How does a protein grip a surface where greasy leucines lie among charged lysines and exposed backbone? It must cover the hydrocarbon without stranding polar groups that would otherwise bond to water. That is the problem posed by this site, made of helices and loops, on L-2,4-diaminobutyric acid acetyltransferase from Bacillaceae. All structures and outcomes here are computed, and none comes from an experiment.

The target: MTLTSIKTRTFRHPNINDGKKVWELVREIDVLDLNSSYYYLILCEYFSNTCMVAENEGEIVGFVSGFRHPEHHDILFVWQVAVAKSERGEGLATTLIQKLLKSDECSDIKAIQTTISPSNKASLALFRKLSEHLGANMVKTLRFSSDAFPGNEHEAEQTYEISPILGNGKEED

The starting binder, a nanobody: QVQLVESGGGLVQPGRSLRLSCAASGYDIEFGLSAWYRQAPGKQRELVASIGTFDKTKYADSVKGRFTISRDNGKNTVYLQMNSLKPEDTAVYYCNVDAGDYWGQGTQVTVSS

Computed backbone of the complex, before any changes:
């Protein structure tokens, strides 16, 4: 049971009707790249099983998008995590990812990957906290130098992997 | 506003058992690392046991086999079952949730004849 002192939030996979609202949420977040509205419709329709939304009183207040690694289908790549300003500081971002991992559709996920620019301290802190909650290790696996981007204006991107993910009810040795 | 209320401490004889409880409000313990720490007089606070999101547990070597951490997500409460208590288990026990972010006030456990 959710305690009355905890905000009443509903977590579910998105559907196509959420695409506009998700786009609007991401638009309000300065540090995230805003993609086309069509992109969010595609995510919510065709990638819904690896995405999650949080609702509070009918309003979308959180969104996580991801996809299964195309060559290692038990790895979830976490792409964007968006949390409304009104919900910040309450752990919603890590909760969204964990709700997604606990969903039936992700029960076979063994690891998470994500990419983080070295200067993005907030994302680093988020995924370190997530690894602590999961009892998992967070390690670097791949790096894209700034030279790989046009004009050398883009910061390097570092791939991180969080593993192992223990599925629902599974005991760790 | 996160609040943690510990209970279940007390004075007991060696070999007896106690069950500590940590009731949380303002934080959902299902989606975080919860832990019990203890601090004996003159010593540093040490991890006793922790439990993560998928129920992955960790125990200090000194308590393995005697203590069990658990939680009841419906009551939003973390437990520490302490069996076969020894004088060296005497300490203030602190509940910790959200992987170090929130601490309880502590509850005294004293094991003495």
């Amino acid at each position: 049971m959710t305690l009355t002192s905890i905000k009443t939030r509903t977590f579910r996979h998105p559907n196509i009707n959420d695409g506009k609202k998700v786009w609007e949420l991401v638009r309000e977040i300065d540090v995230l790249d805003l993609n086309s509205s069509y992109y969010y419709l595609i995510l919510c329709e065709y990638f819904s099983n690896t995405c999650m939304v949080a609702e509070n009183e009918g309003e979308i207040v959180g969104f996580v998008s991801g996809f299964r690694h195309p060559e290692h289908h038990d790895i979830l790549f976490v792409w964007q995590v968006a949390v409304a300003k009104s919900e910040r500081g309450e752990g919603l971002a890590t909760t969204l990812i964990q709700k997604l991992l606990k969903s039936d559709e992700c029960s076979d996920i063994k690891a998470i990957q994500t990419t983080i620019s070295p200067s993005n301290k907030a994302s680093l802190a988020l995924f370190r906290k997530l690894s602590e909650h999961l009892g998992a290790n967070m390690v670097k696996t791949l790096r894209f130098s700034s030279d790989a981007f046009p004009g050398n204006e883009h910061e390097a991107e570092q791939t991180y992997e969080i593993s192992p993910i223990l599925g629902n009810g599974k005991e760790e040795d | 506003q996160v609040q943690l209320v510990e209970s279940g401490g007390g004075l007991v004889q060696p070999g007896r058992s106690l069950r500590l409880s940590c009731a949380a409000s303002g934080y959902d313990i299902e989606f975080g690392l919860s832990a019990w720490y203890r601090q004996a007089p003159g010593k540093q606070r040490e991890l006793v046991a922790s439990i993560g999101t998928f129920d992955k547990t960790k125990y200090a070597d000194s308590v393995k086999g005697r203590f069990t951490i658990s939680r009841d997500n419906g009551k939003n409460t973390v437990y520490l079952q302490m069996n076969s208590l020894k004088p060296e288990d005497t300490a203030v026990y602190y509940c910790n949730v959200d992987a170090g972010d929130y601490w309880g006030q502590g509850t005294q456990v004293t094991v003495s004849s």

Numbering runs sequentially along each chain, without an antibody scheme. Substitutions are always in the binder, whose binding loops are CDR1, CDR2 and CDR3. The starting design is our first running best.

What happens in CDR2 with glutamate in place of Phe54 and tyrosine in place of Lys56?

Result: The mutant is strongly disfavored by the calculation. Phe54 lies against a largely hydrophobic target patch that includes Leu101, Leu134, Ile165 and Leu166, while Lys56 hydrogen-bonds to the backbone of target Gly135. The mutant has no reliable placement, so its contacts are unknown. Burying a carboxylate among leucines is plausibly costly, though the tyrosine may share the blame.

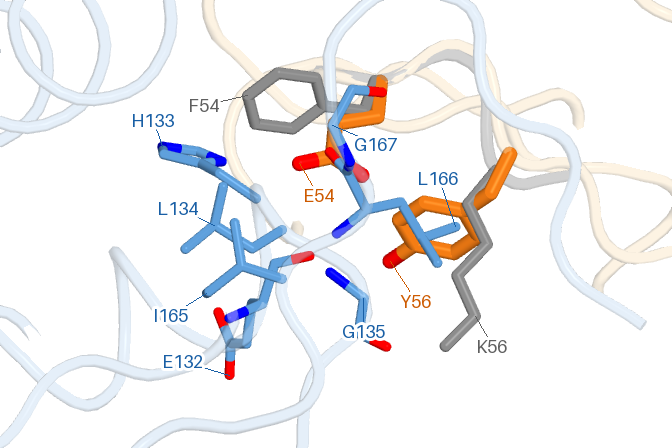
Glutamate in place of Phe54 and tyrosine in place of Lys56, overlaid on the earlier pose near target Leu134, Gly135 and Leu166, with old side chains gray, new ones orange and target residues blue. Dashes in these pictures mark polar contacts in a single prediction; only those that persist from model to model count as bonds in the text.

How about isoleucine in place of Leu33 in CDR1, with methionine in place of Ala99 in CDR3?

Result: Binding is predicted to weaken greatly. Leu33 makes a backbone hydrogen bond with target His133, and Ala99 just grazes target Lys129, Glu132 and His133. No convincing complex emerges for the mutant. Isoleucine branches close to the backbone and methionine is long, so either might crowd this helix.

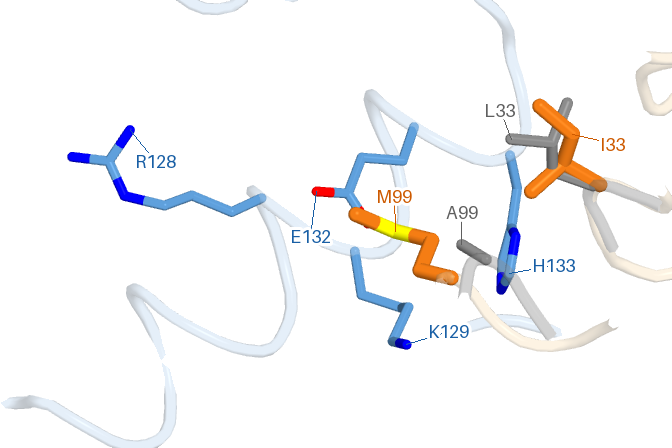
Isoleucine in place of Leu33 and methionine in place of Ala99, overlaid on the earlier pose near target Lys129, Glu132 and His133.

What do we expect from serine in place of Gly32 in CDR1 and glutamate in place of Asp98 in CDR3?

Result: The pair underperforms badly in silico, leaving the pose uncertain. Gly32 sits at the fringe of target Gln98 and His133, while binder Asp98 hydrogen-bonds to target His133 and, through backbone, Lys129. Each substitution adds bulk where space may be short.

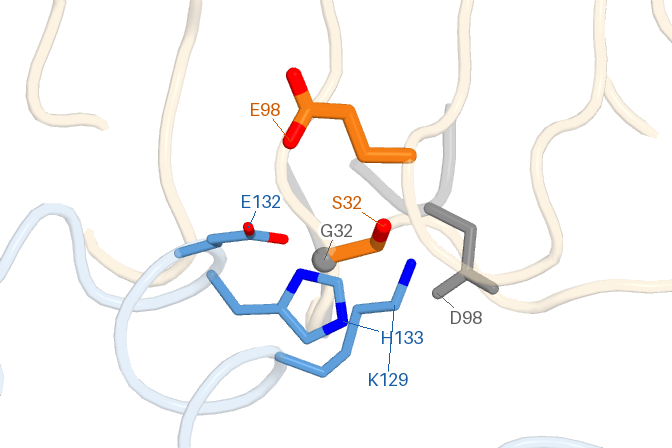
Serine in place of Gly32 and glutamate in place of Asp98, overlaid on the earlier pose near target Lys129 and His133.

Within CDR1, what follows from asparagine in place of Asp28 and threonine in place of Leu33?

Result: Much weaker binding is predicted, with no dependable pose. Asp28 has no lasting target contact, so suspicion falls on position 33 and its bond to target His133. Threonine branches early, as isoleucine does, but neither has been tested alone.

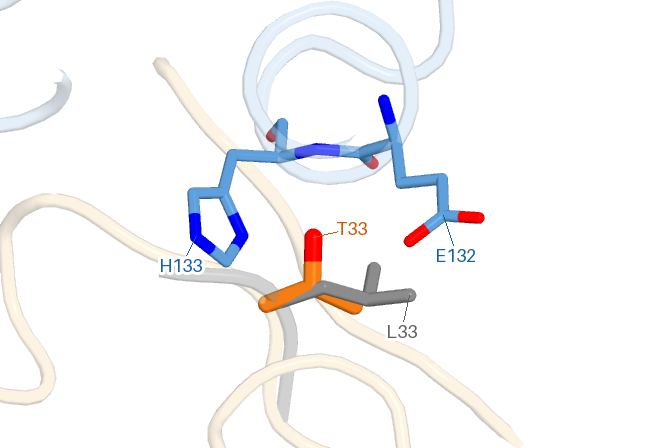
Threonine in place of Leu33, overlaid on the earlier pose beside target Glu132 and His133.

Suppose we put histidine in place of Gly52 in CDR2 and glycine in place of Asp98 in CDR3?

Result: This mutant is predicted to bind more tightly and becomes the running best. Where Gly52 hardly reaches the target, His52 rests on target Leu134 and Gly135 and hydrogen-bonds to the backbone of Glu132 and Gly135. Binder Gly98 gives up the aspartate's bonds, but its neighbor Ala99 gains a backbone bond to target Lys129. The backbone bond to target Gln98 also passes from Phe31 to Gly32. Added contact, resettled loops or both could account for the gain.

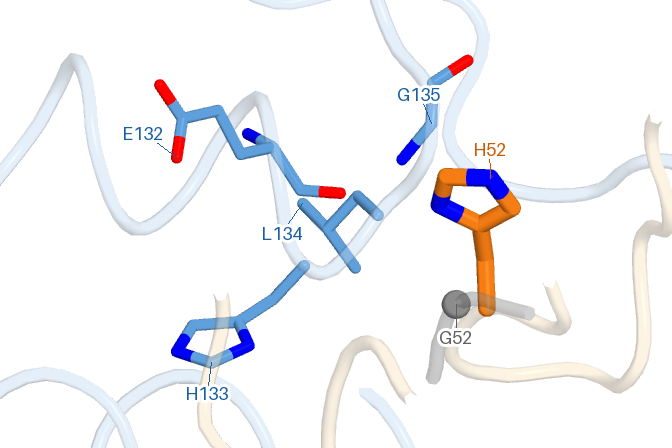
Histidine in place of Gly52, beside target Glu132, His133, Leu134 and Gly135.

How does CDR2 respond to tyrosine in place of Phe54 and valine in place of Asp55?

Result: The calculation heavily disfavors this mutant and cannot place it with confidence. Asp55 only brushes target Gly169, whereas Phe54 covers the hydrophobic patch. Tyrosine's hydroxyl may find no partner there, or valine may distort the loop.

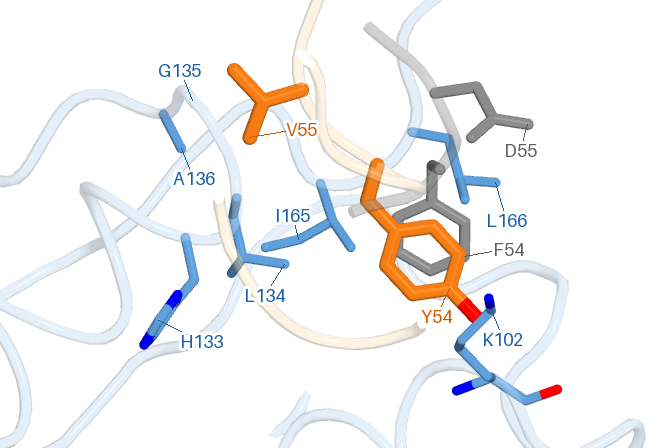
Tyrosine in place of Phe54 and valine in place of Asp55, overlaid on the earlier pose near target Lys102, Leu134, Ile165 and Leu166.

And serine in place of Glu30 in CDR1, together with tryptophan in place of Phe54 in CDR2?

Result: These substitutions are predicted to be very harmful, and no trustworthy pose remains. Serine cannot reproduce the salt bridge from Glu30 to target Lys102, and tryptophan may be too large for the space phenylalanine occupies. We cannot separate the two effects.

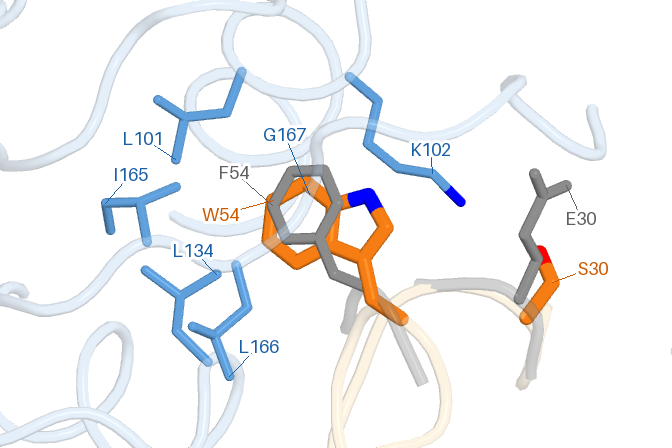
Serine in place of Glu30 and tryptophan in place of Phe54, with target Leu101, Lys102, Leu134 and Leu166.

What comes of isoleucine in place of Leu33 in CDR1 when paired with phenylalanine in place of Gly98 in CDR3?

Result: In silico, the mutant underperforms by a wide margin and lacks a credible pose. In the running best, Leu33 leans on target Glu132 and bonds to His133, which binder Gly98 also skirts. A ring may not fit there, and isoleucine is again a suspect.

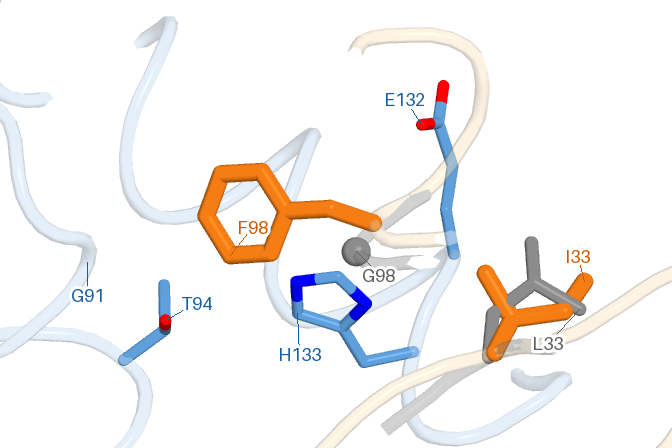
Isoleucine in place of Leu33 and phenylalanine in place of Gly98, near target Thr94, Glu132 and His133.

What if CDR1 takes phenylalanine in place of Tyr27 and isoleucine in place of Phe31?

Result: The calculation favors the pair, and both carry forward in the running best. Position 27 loses its faint contact with target His133. Ile31 lies against target Gln98, Lys99 and Lys102 just as phenylalanine does, so an aliphatic group evidently can cover their hydrocarbon stems. Binder Ala99 now also packs against target Lys129, but such small shifts do not clearly explain the improvement.

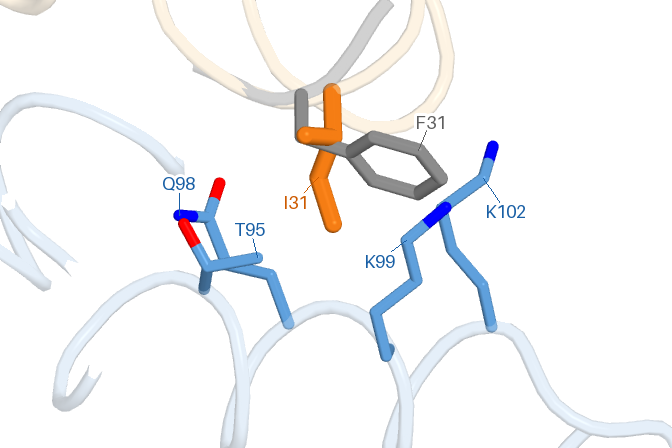
Isoleucine in place of Phe31, beside target Thr95, Gln98, Lys99 and Lys102.

How do tryptophan in place of Leu33 in CDR1 and arginine in place of Lys56 in CDR2 fare?

Result: They are predicted to weaken binding sharply. Trp33 keeps the backbone bond to target His133. Arg56 bonds to the backbone of target Leu134 and Gly135 and touches Leu166, but loses the salt bridge that Lys56 makes with target Glu171 in the running best. That loss may contribute, although the contacts hardly explain so large a drop.

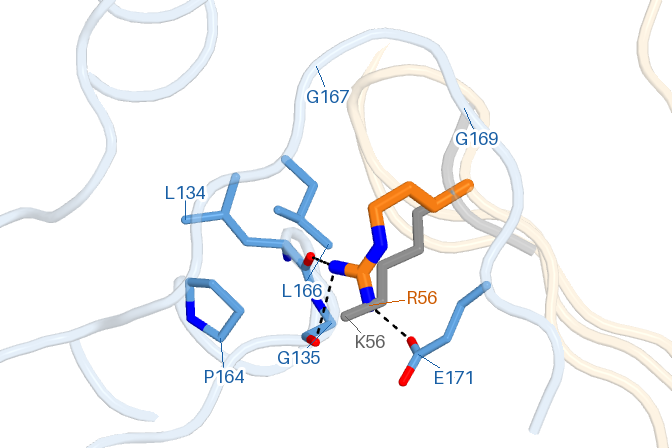
Arginine in place of Lys56, near target Leu134, Gly135, Leu166 and Glu171.

In CDR2, what about lysine in place of His52 and leucine in place of Thr53?

Result: The model predicts far weaker binding and finds no secure pose. Thr53 hydrogen-bonds to target Gln98 and to the backbone of His133, and leucine has no hydroxyl to offer. Lysine, meanwhile, would bring a long, charged side chain toward target Leu134. Either could upset the fit.

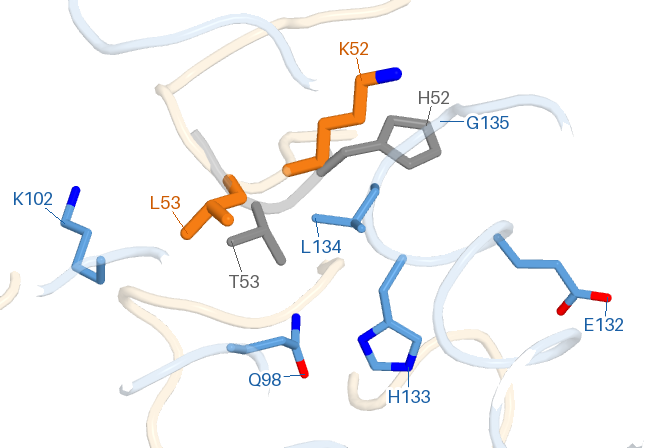
Lysine in place of His52 and leucine in place of Thr53, near target Gln98, Lys102, His133 and Leu134.

What is the effect of serine in place of Leu33 in CDR1 and aspartate in place of Ala99 in CDR3?

Result: This combination is markedly disfavored by the calculation. Ser33 loses the backbone bond to target His133. Asp99 retains its backbone bond to target Lys129 but brings negative charge close to Glu132, which probably repels it. Binder His52 also lets go of the target's Gly135 backbone, while Lys56 gains a bond to that of Pro164.

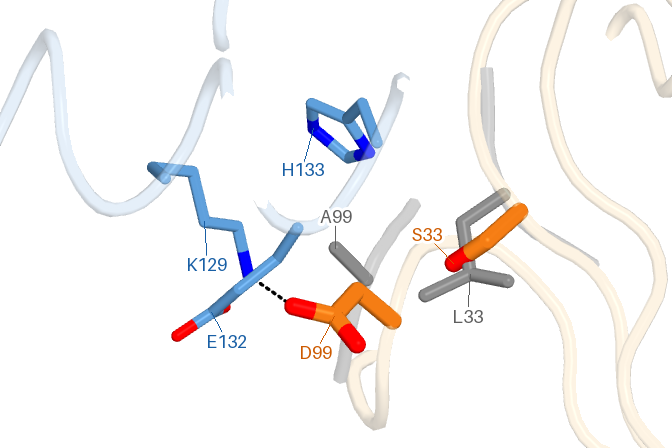
Serine in place of Leu33 and aspartate in place of Ala99, near target Lys129, Glu132 and His133.

What if we restore two starting residues, with phenylalanine in place of Ile31 in CDR1 and aspartate in place of Gly98 in CDR3?

Result: The mutant underperforms the running best in silico. Phe31 regains its backbone bond to target Gln98, and Asp98 bonds to target His133. In exchange, binder Gly32 and Ala99 lose their backbone bonds, and Thr53 no longer rests on target Lys102. The smaller residues seem to let their neighbors sit better, though we cannot say which matters more.

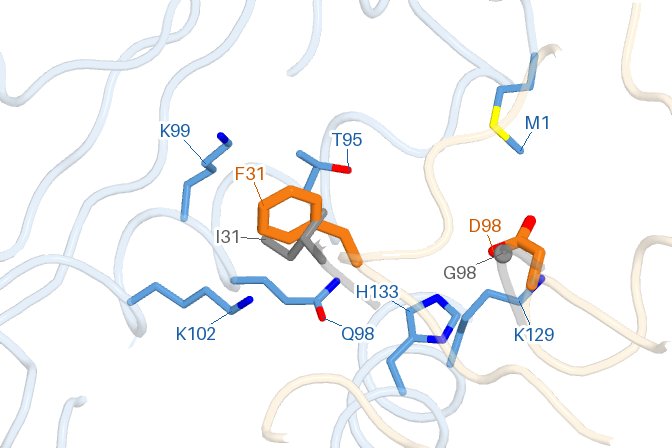
Phenylalanine in place of Ile31 and aspartate in place of Gly98, near target Gln98, Lys102, Lys129 and His133.

How does the design take arginine in place of Ile31 in CDR1 and arginine in place of Lys56 in CDR2?

Result: Predicted binding is much weaker, and the pose is unresolved. Ile31 faces target Lys99 and Lys102, so arginine there would probably meet repulsion. Arg56, which displaces the lysine bonded to target Gly135 and Glu171, may also contribute.

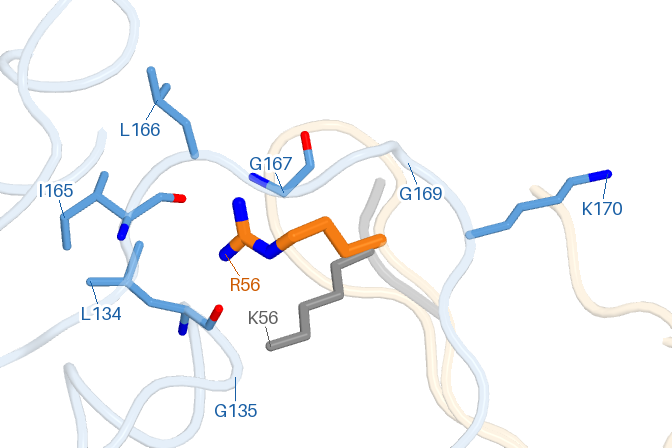
Arginine in place of Lys56, overlaid on the earlier pose near target Leu134, Gly135 and Leu166.

What does CDR2 do with alanine in place of His52 and leucine in place of Phe54?

Result: Together they are predicted to strengthen binding, giving a new running best. Ala52 surrenders histidine's hydrogen bonds but still touches target Leu134, and Leu54 reaches the same target residues as phenylalanine. Binder Leu33 now packs against target His133 and Thr53 against target Gln98, while Lys56 bonds to the backbone of target Pro164. Some packing is lost at binder positions 31, 53 and 99. Smaller nonpolar side chains may seat the loop better, and the histidine's bonds appear dispensable here.

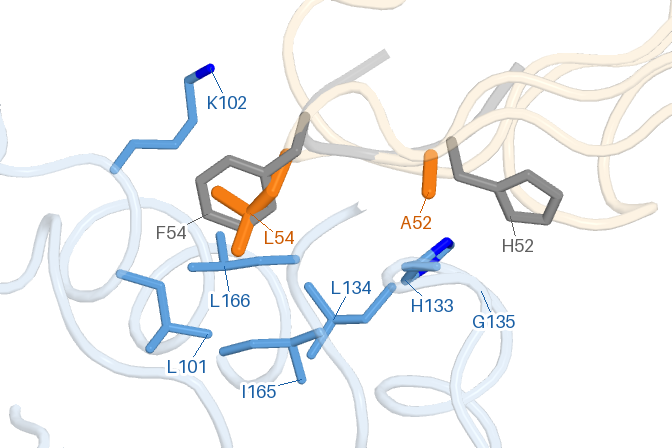
Alanine in place of His52 and leucine in place of Phe54, with target Leu101, Lys102, Leu134, Ile165 and Leu166.

That mutant is the best overall, carrying Phe27, Ile31, Ala52, Leu54 and Gly98. It is predicted to bind far more tightly than the start, with a confidently modelled interface.

Its sequence: QVQLVESGGGLVQPGRSLRLSCAASGFDIEIGLSAWYRQAPGKQRELVASIATLDKTKYADSVKGRFTISRDNGKNTVYLQMNSLKPEDTAVYYCNVGAGDYWGQGTQVTVSS

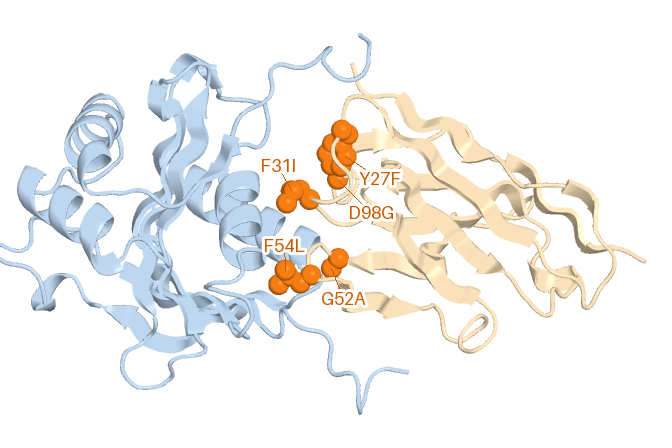
The whole final complex, with the target pale blue, the binder pale orange and side chains that differ from the start as orange spheres.

So what does this target want? Substitutions come in pairs, so single-position preferences remain inferences. The predictions favor moderately sized hydrophobic side chains at binder position 54, against target Leu101, Leu134, Ile165 and Leu166, and at 31, along target Thr95, Gln98 and Lys99. They favor small residues at binder positions 32, 52, 98 and 99, although histidine also serves at 52, and they favor keeping Leu33 beside target His133.

Polar contacts complete the modelled grip: binder Thr53 bonds to target Gln98 and His133, binder Lys56 and Lys58 reach the backbone of target Gly135, and binder Glu30 and Asp101 form salt bridges with target Lys102 and Lys129, respectively. The predictions argue against polar or oversized groups at 54, bulk at 98 and 99, replacing Leu33 or Lys56, positive charge at 31 facing the target's lysines, and negative charge at 99 beside target Glu132.